# Substitutions in a minibinder against a DUF1311 domain-containing protein

The target, a DUF1311 domain-containing protein from Pseudomonadota, or possibly one domain of it, has the sequence: MRTLVLSIFAATACLSTQAFAASNDGTPSERQLRAECSYDATGVKECLQRKQRDSKANLEQAEEKARKTIARWDEDSKYIRITGARLSASNTAFAEYRDAQCAFASSLGGGAIGNALEMRRLACIAELNNRRADQLRDAVSDLPLK

The starting minibinder, 94 residues long, has the sequence: MSRSARDRFSPRQLEDLRRKVEAVARTGTPAGRLYREALEAARDPEDLGELLGDEAEAFEEARDEEQLEIVALNYARDDGDEIRERIRRFRRRR

A model of the two together, with the target as the first chain:
């Protein structure tokens, strides 16, 4: 009798597969940001503008935290300065990559009129800024501090 | 344009998308009239998914009629001219 109950749940495995795929997303993708903003009472474009502004603030905070953490790293001052310079160069390269990638992502809307290209651009910027902020926080999280 | 609708959605999801857009089209609102035109321009659920582009996911993920109406209103307001241009393009394919 107890063994038959376990056999009945074989179909549940398919639903578990779908839930597993969904759990792999930590930072919302460009597509997920557009989907979330589709339901926002202020409209899609205004919602994406907020996501982009919030992502910029998030990135700036992560960059500053990383800079300050490196400055307090329990290491010789020579290597602190080298790493700080490389962080600065990396932040510049990221901003250039982000702007180019989001121009490309926007252009995939082709000759679309109205807000379509801008909404693609805003969602792209928000995703990339948030992922970069997470990368920076992760990169410095284990540094031994003086 | 993103990948074809068949690459983004299963056949069941494409039929579900069509049914959801049909519900919006019945509302008699300006957004409903726009999406009725979209349904008429699309030959099948795959064409409808391609016509809607990025919006198709929002329609397919909507859980009830209230969410469907919000999605339709938002995109008709923010992207209605582009949706009308896509409708014209699909009509020309016929």

The target site combines basic residues in helices (R31, R34, K45, R120), nonpolar side chains (A35, V44, A116, M119) and two loops, one around Y39 and one around I113. All structures and binding effects described here come from computation rather than measurement. Each step makes substitutions in the incumbent, the best binder so far.

## I70Q, D78E, D81G and E85R

The first step alters helix 6 of a binder that the model cannot place reliably. With I70Q, D78E, D81G and E85R, the design is far superior by the score and becomes the incumbent.

Binder E78 lies against target G43, V44 and M119 and hydrogen-bonds to the backbone of V44 and K45. Q70 rests on target Y39, G81 grazes target I113, and R85 hydrogen-bonds to the target backbone at G111. Glutamate's extra reach may help, but no substitution can be credited alone.

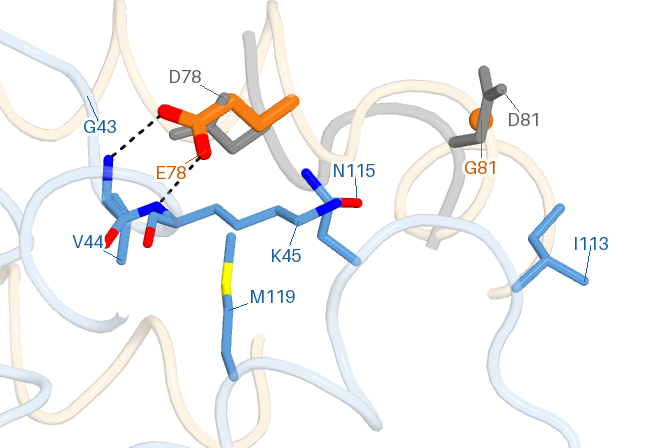
D78E and D81G near target V44, K45 and I113, with old side chains gray, new ones orange and target residues blue. Each close-up shows one of several predicted models, with close polar atoms joined by dashes; the description keeps to bonds found in a majority of the models.

## D54R, E57W, E78F and D79L

Four acids are replaced. Binder D54 forms salt bridges with target R34 and R120, E57 pairs with target R31, E78 holds the backbone just described, and D79 hydrogen-bonds to the backbone of target N115. The model finds this variant far less likely to bind and gives it no dependable position. Losing so many polar partnerships is a plausible cause, compounded by placing an arginine opposite arginines.

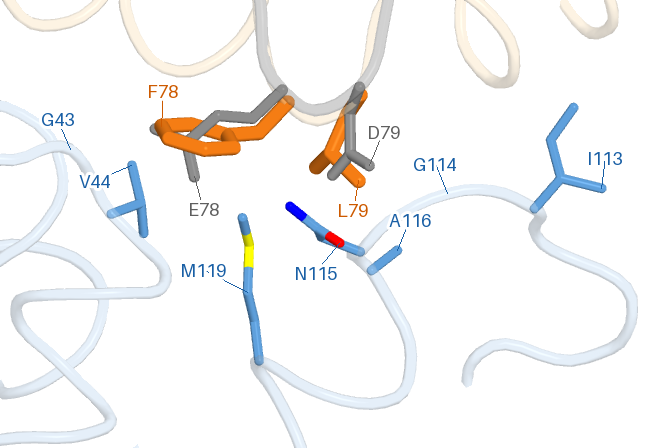
E78F and D79L beside target V44, N115 and M119.

## E61D, V71T, N74G and E82A

Binder E61 touches target A35, and V71 touches target S38 and Y39. N74 hydrogen-bonds to the target backbone at S38 and D40, as E82 does at I113. Substituting all four yields a design far inferior by the score, with no reliable placement. Glycine and alanine cannot make those side-chain hydrogen bonds, which may explain part of the loss.

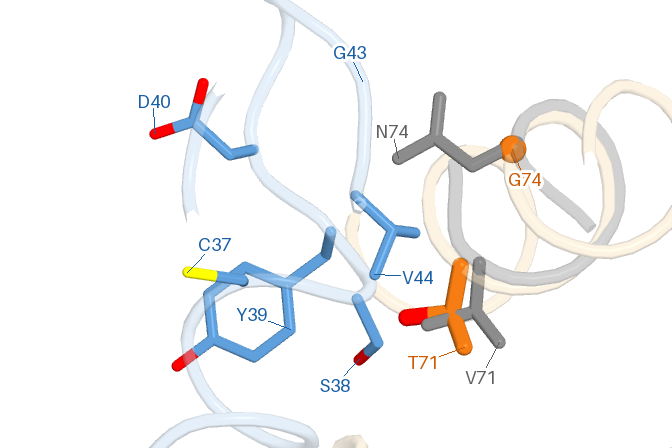
N74G and V71T beside target S38, Y39 and D40.

## V71I and D79L

V71I enlarges the side chain on target S38 and Y39, while D79L removes the acid bonded to target N115. The result is more likely to bind, by the model, and both substitutions are kept.

Binder I71 retains the same partners, and L79 spreads across target N115, A116 and M119. Leucine probably suits this partly nonpolar patch, although its effect is not separated from isoleucine's.

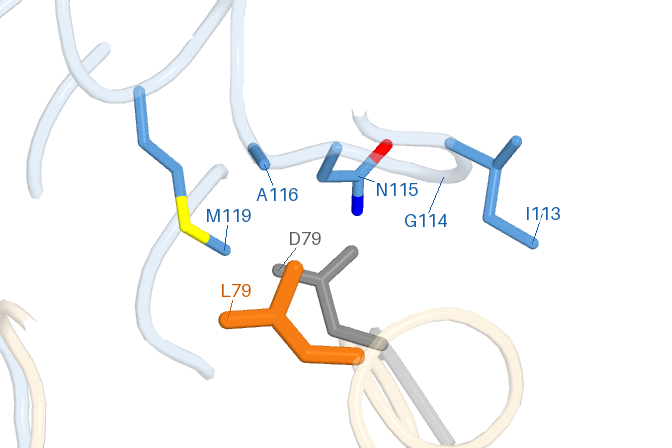
D79L beside target N115, A116 and M119.

## G53P

G53P replaces a loop glycine that has no lasting contact with the target. The variant is inferior by the score. Proline makes no steady contact either, but binder E60 gains a salt bridge with target R31, E61 settles on target A35, and R8 approaches target R120. Loop strain or repulsion between the arginines may outweigh the gains.

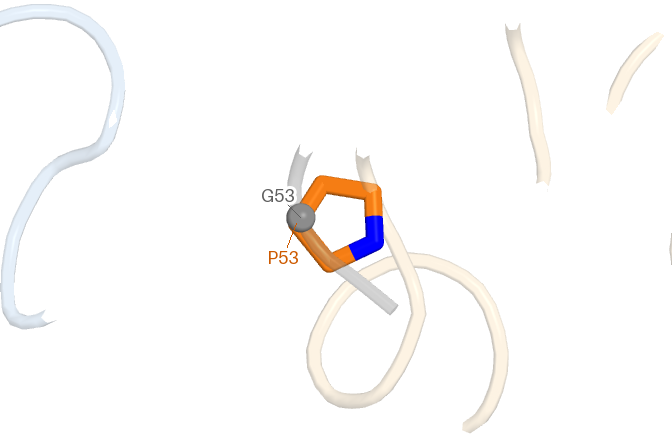
G53P, with no target residue close enough to draw.

## E57I, E61I, Q70T and L79H

In the incumbent, E57 pairs with target R31, E61 brushes target A35, Q70 meets target Y39, and L79 covers the patch around target A116. With all four replaced, modelled binding is far less likely, and no trustworthy complex emerges. The lost charge pair and the more polar histidine are possible causes.

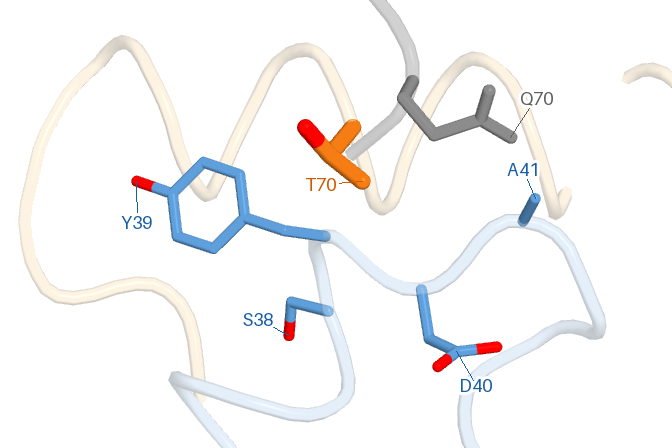
Q70T beside target Y39 and D40.

## R3D

R3D reverses a charge in helix 1, at a position without steady target contact. By the score the design is superior, and it becomes the incumbent. Binder D3 also stays off the interface, while E78 gains a backbone hydrogen bond to target N115. Aspartate might favor the start of a helix or suit the basic site at long range; no direct contact explains the gain.

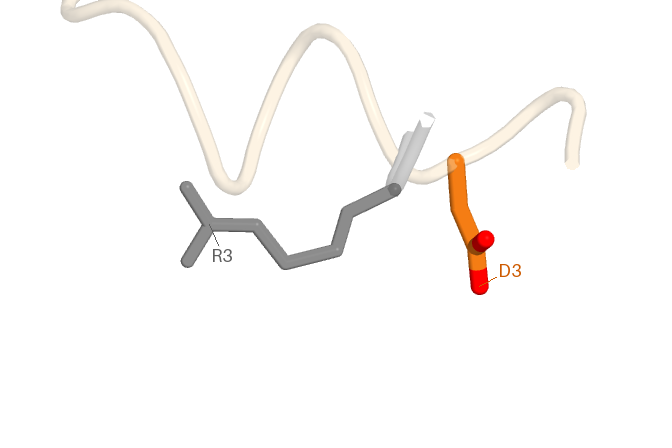
R3D, with no target residue within drawing distance.

## A58G

A58G removes the methyl group that helix 5 sets against target A35. The model judges binding far less likely and cannot settle the binder on the target. In this background, the methyl contact or alanine's greater preference for a helix appears to matter.

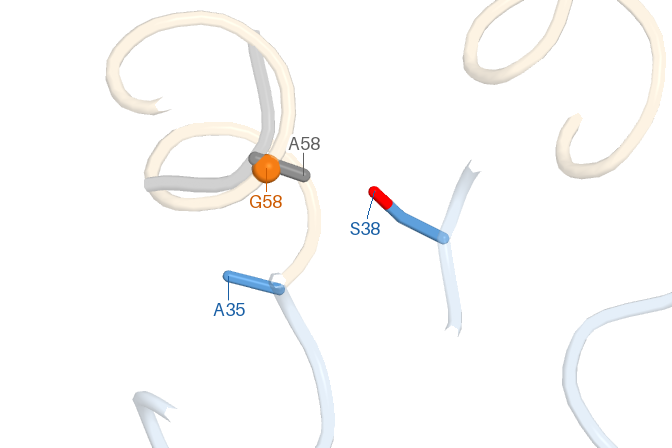
A58G beside target A35 and S38.

## G53P and I71V

The loop substitution G53P returns with I71V, which trims the residue on target S38 and Y39. This pair is far inferior by the score. Binder V71 keeps both partners, but D54 loses its packing and salt bridge with target R34, which now pairs with binder E57. Binder E61 gains contact with target A35. The proline may be shifting helix 5, though valine's share of the loss is unclear.

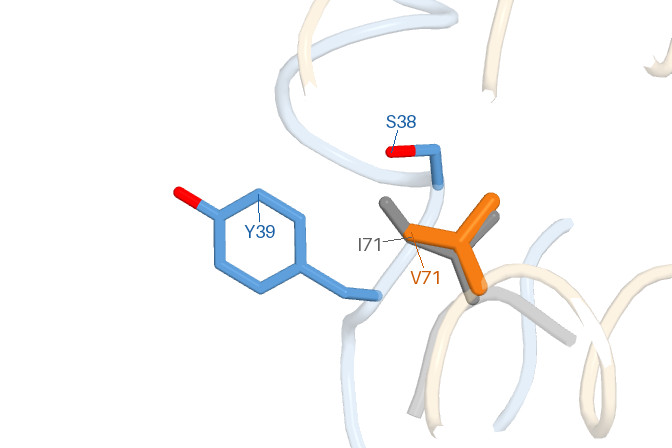
I71V beside target S38 and Y39.

## D47E and A58G

D47E lengthens a helix 4 acid lacking steady target contact, and A58G again removes the methyl on target A35. Binding is far less likely, by the model, with no credible arrangement of the chains. A58G alone does the same to this incumbent, so little can be inferred about D47E.

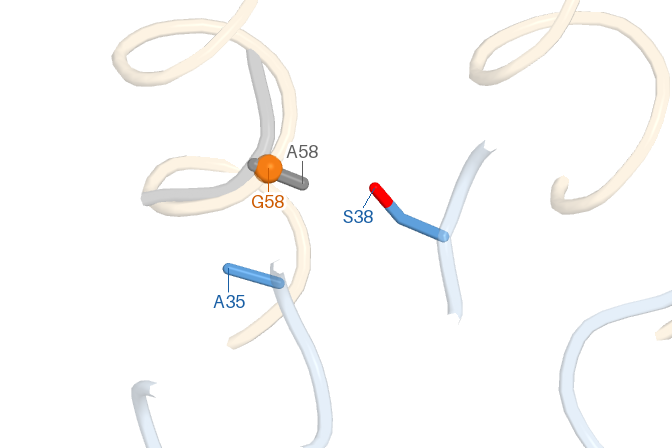
A58G with target A35 and S38.

## I71V, E78D, L79N and E82D

This step changes binder I71 (on target S38 and Y39), E78 (on target V44 and K45), L79 (on target N115, A116 and M119) and E82 (on target A112 and I113). The score marks the variant as far inferior.

Both aspartates keep their predecessors' hydrogen bonds, but D78 no longer packs against target G43, V44 and M119. N79 hydrogen-bonds to the backbone of target A116 and leaves N115, while binder D54 loses packing on target R34. Hydrogen bonds seem insufficient when the surrounding packing thins.

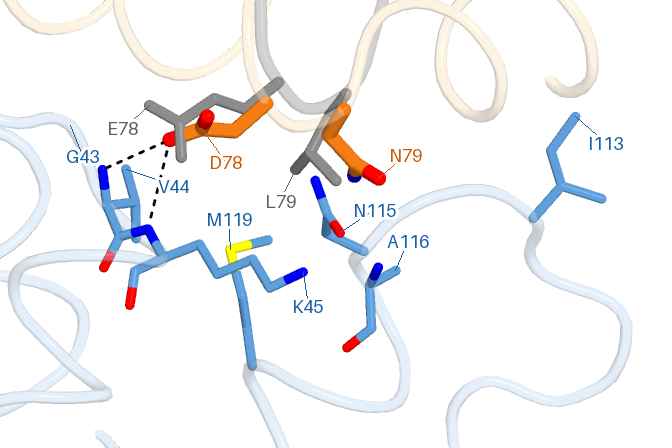
E78D and L79N beside target V44, K45, A116 and M119.

## A58G, E61G, I71V and L73A

Four binder side chains shrink: A58, which rests on target A35; E61, which skims it; I71, on target S38 and Y39; and L73, which has no steady target partner. The combination is more likely to bind, by the model, and all four are carried forward.

Binder G58 only grazes target A35 and S38, V71 keeps its partners, and G61 and A73 make no lasting contact. These contacts do not explain the gain. Since A58G alone is very harmful, its effect evidently depends on the accompanying substitutions, perhaps because they let helices 5 and 6 settle differently.

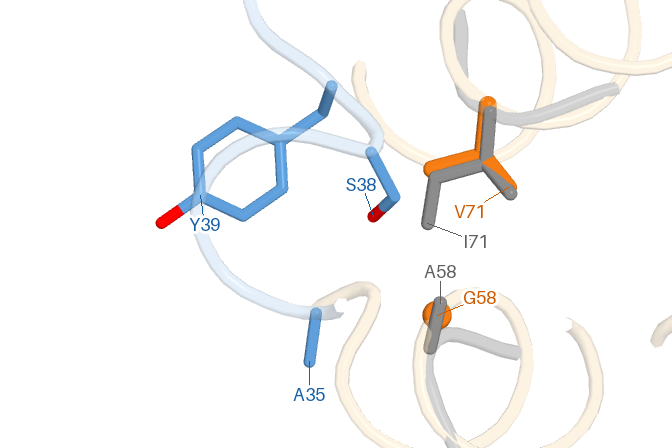
I71V and A58G beside target A35, S38 and Y39.

## D47E and G53P

D47E and G53P alter two positions without steady target contact. The design is inferior to the incumbent by the score. Neither new residue engages the target, but the salt bridge to target R34 again passes from binder D54 to E57. Every variant with P53 loses ground, suggesting that this loop benefits from glycine's flexibility.

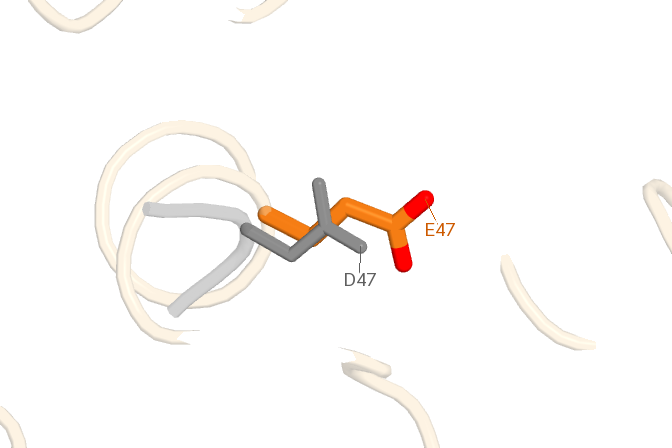
D47E, with no target residue near enough to show.

## D54E and V71P

D54E extends the acid paired with target R34 and R120, and V71P replaces the valine on target S38 and Y39. The model rates the variant less likely to bind.

Both new residues keep those partners. Binder G58 and A62 gain backbone hydrogen bonds to target Y39, and Q70 reaches target D40, but binder Q67 loses its contact with the tyrosine. Proline may distort helix 6, although a cost from the longer acid cannot be excluded.

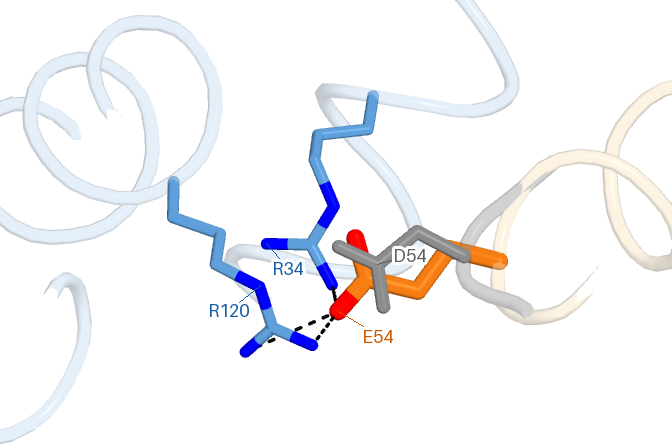
D54E beside target R34 and R120.

## D54Y, E57N, V71H and R77T

These substitutions affect binder D54 and E57, which pair with the target arginines, V71, on target S38 and Y39, and R77, which just reaches target G43. The outcome is far inferior by the score, and the binder's position becomes uncertain. Neutral tyrosine and asparagine cannot form salt bridges, a probable contributor.

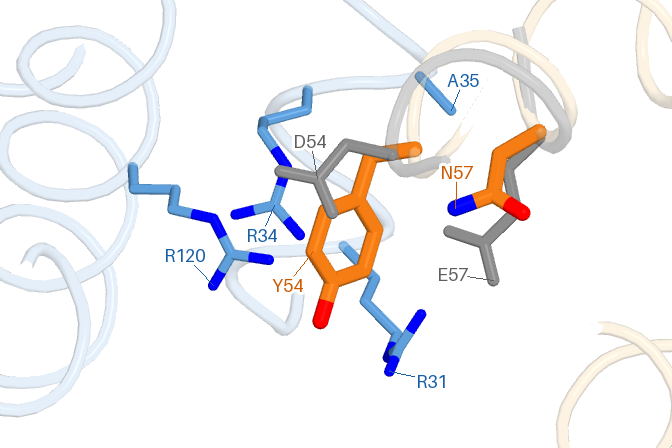
D54Y and E57N beside target R31, R34 and R120.

## V71Q and L79Y

V71Q changes the contact with target S38 and Y39, and L79Y the contact with target N115, A116 and M119. By the model, this design is far less likely to bind and lacks a well-defined interface. One or both sites may prefer a compact aliphatic side chain to a larger, more polar one.

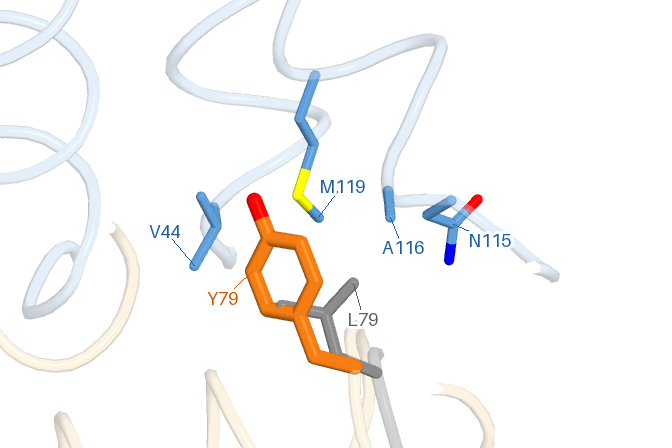
L79Y beside target N115, A116 and M119.

## D54Y, Q67E, Q70Y and E78L

Binder D54 bridges target R34 and R120, Q67 and Q70 lie against target Y39, and E78 holds the backbone of target V44 and K45. Replacing them gives a far inferior design by the score, without a convincing docked structure. Leucine cannot accept glutamate's hydrogen bonds and tyrosine lacks aspartate's charge; either loss could contribute.

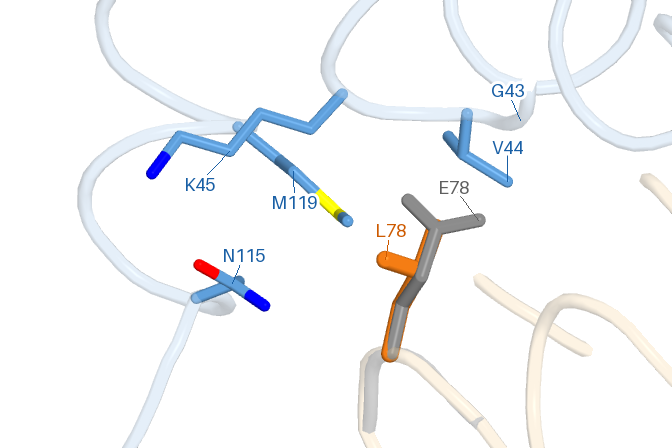
E78L beside target V44, K45 and M119.

## Q67D, V71T, R77L and E78R

Binder Q67 and V71 contact target Y39, R77 brushes target G43, and E78 bonds to the adjoining target backbone. With these four substitutions, binding is far less likely by the model, which finds no secure placement. Arginine is probably ill suited to backbone amides that favor an acceptor, though the other substitutions may share the cost.

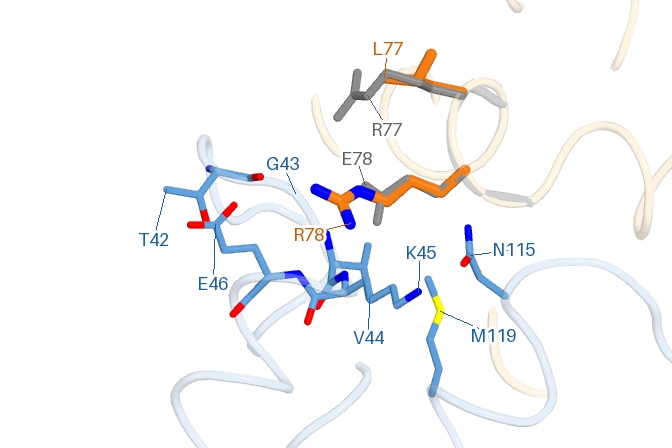
E78R and R77L beside target G43, V44 and K45.

## What the predictions favor

The best design overall, far superior to the start by the score, carries R3D, A58G, E61G, I70Q, L73A, D78E, D79L, D81G and E85R: MSDSARDRFSPRQLEDLRRKVEAVARTGTPAGRLYREALEAARDPEDLGELLGDEAEGFEGARDEEQLEQVAANYARELGGEIRRRIRRFRRRR

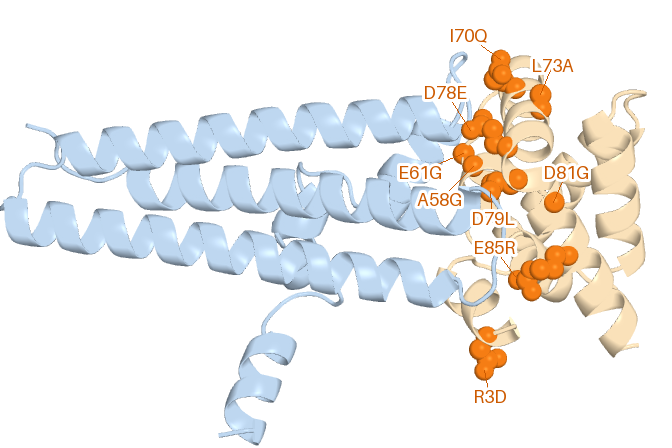
The final complex, with the target pale blue, the binder pale orange and side chains that differ from the start as orange spheres.

Binder helix 6 carries most of the modelled interface. The predictions favor side chains there that both pack and hydrogen-bond to the target backbone: N74 at target S38 and D40, E78 at target V44 and K45, and E82 at target I113. Around target S38 and Y39, they favor valine or isoleucine at binder position 71, supported by Q67, Q70 and the untested Y75. Leucine at position 79 suits target A116 and M119, and binder R85 ends up against target I113. On helix 5, the acids D54 and E57 complement target R31, R34 and R120.

The predictions disfavor removing those acids, shortening or replacing E78, introducing polar side chains at binder positions 71 and 79, and placing proline at 53. Glycine at 58 is favored only alongside E61G, I71V and L73A. Because most steps change several residues together, these preferences are better supported as a pattern than as rules for single positions.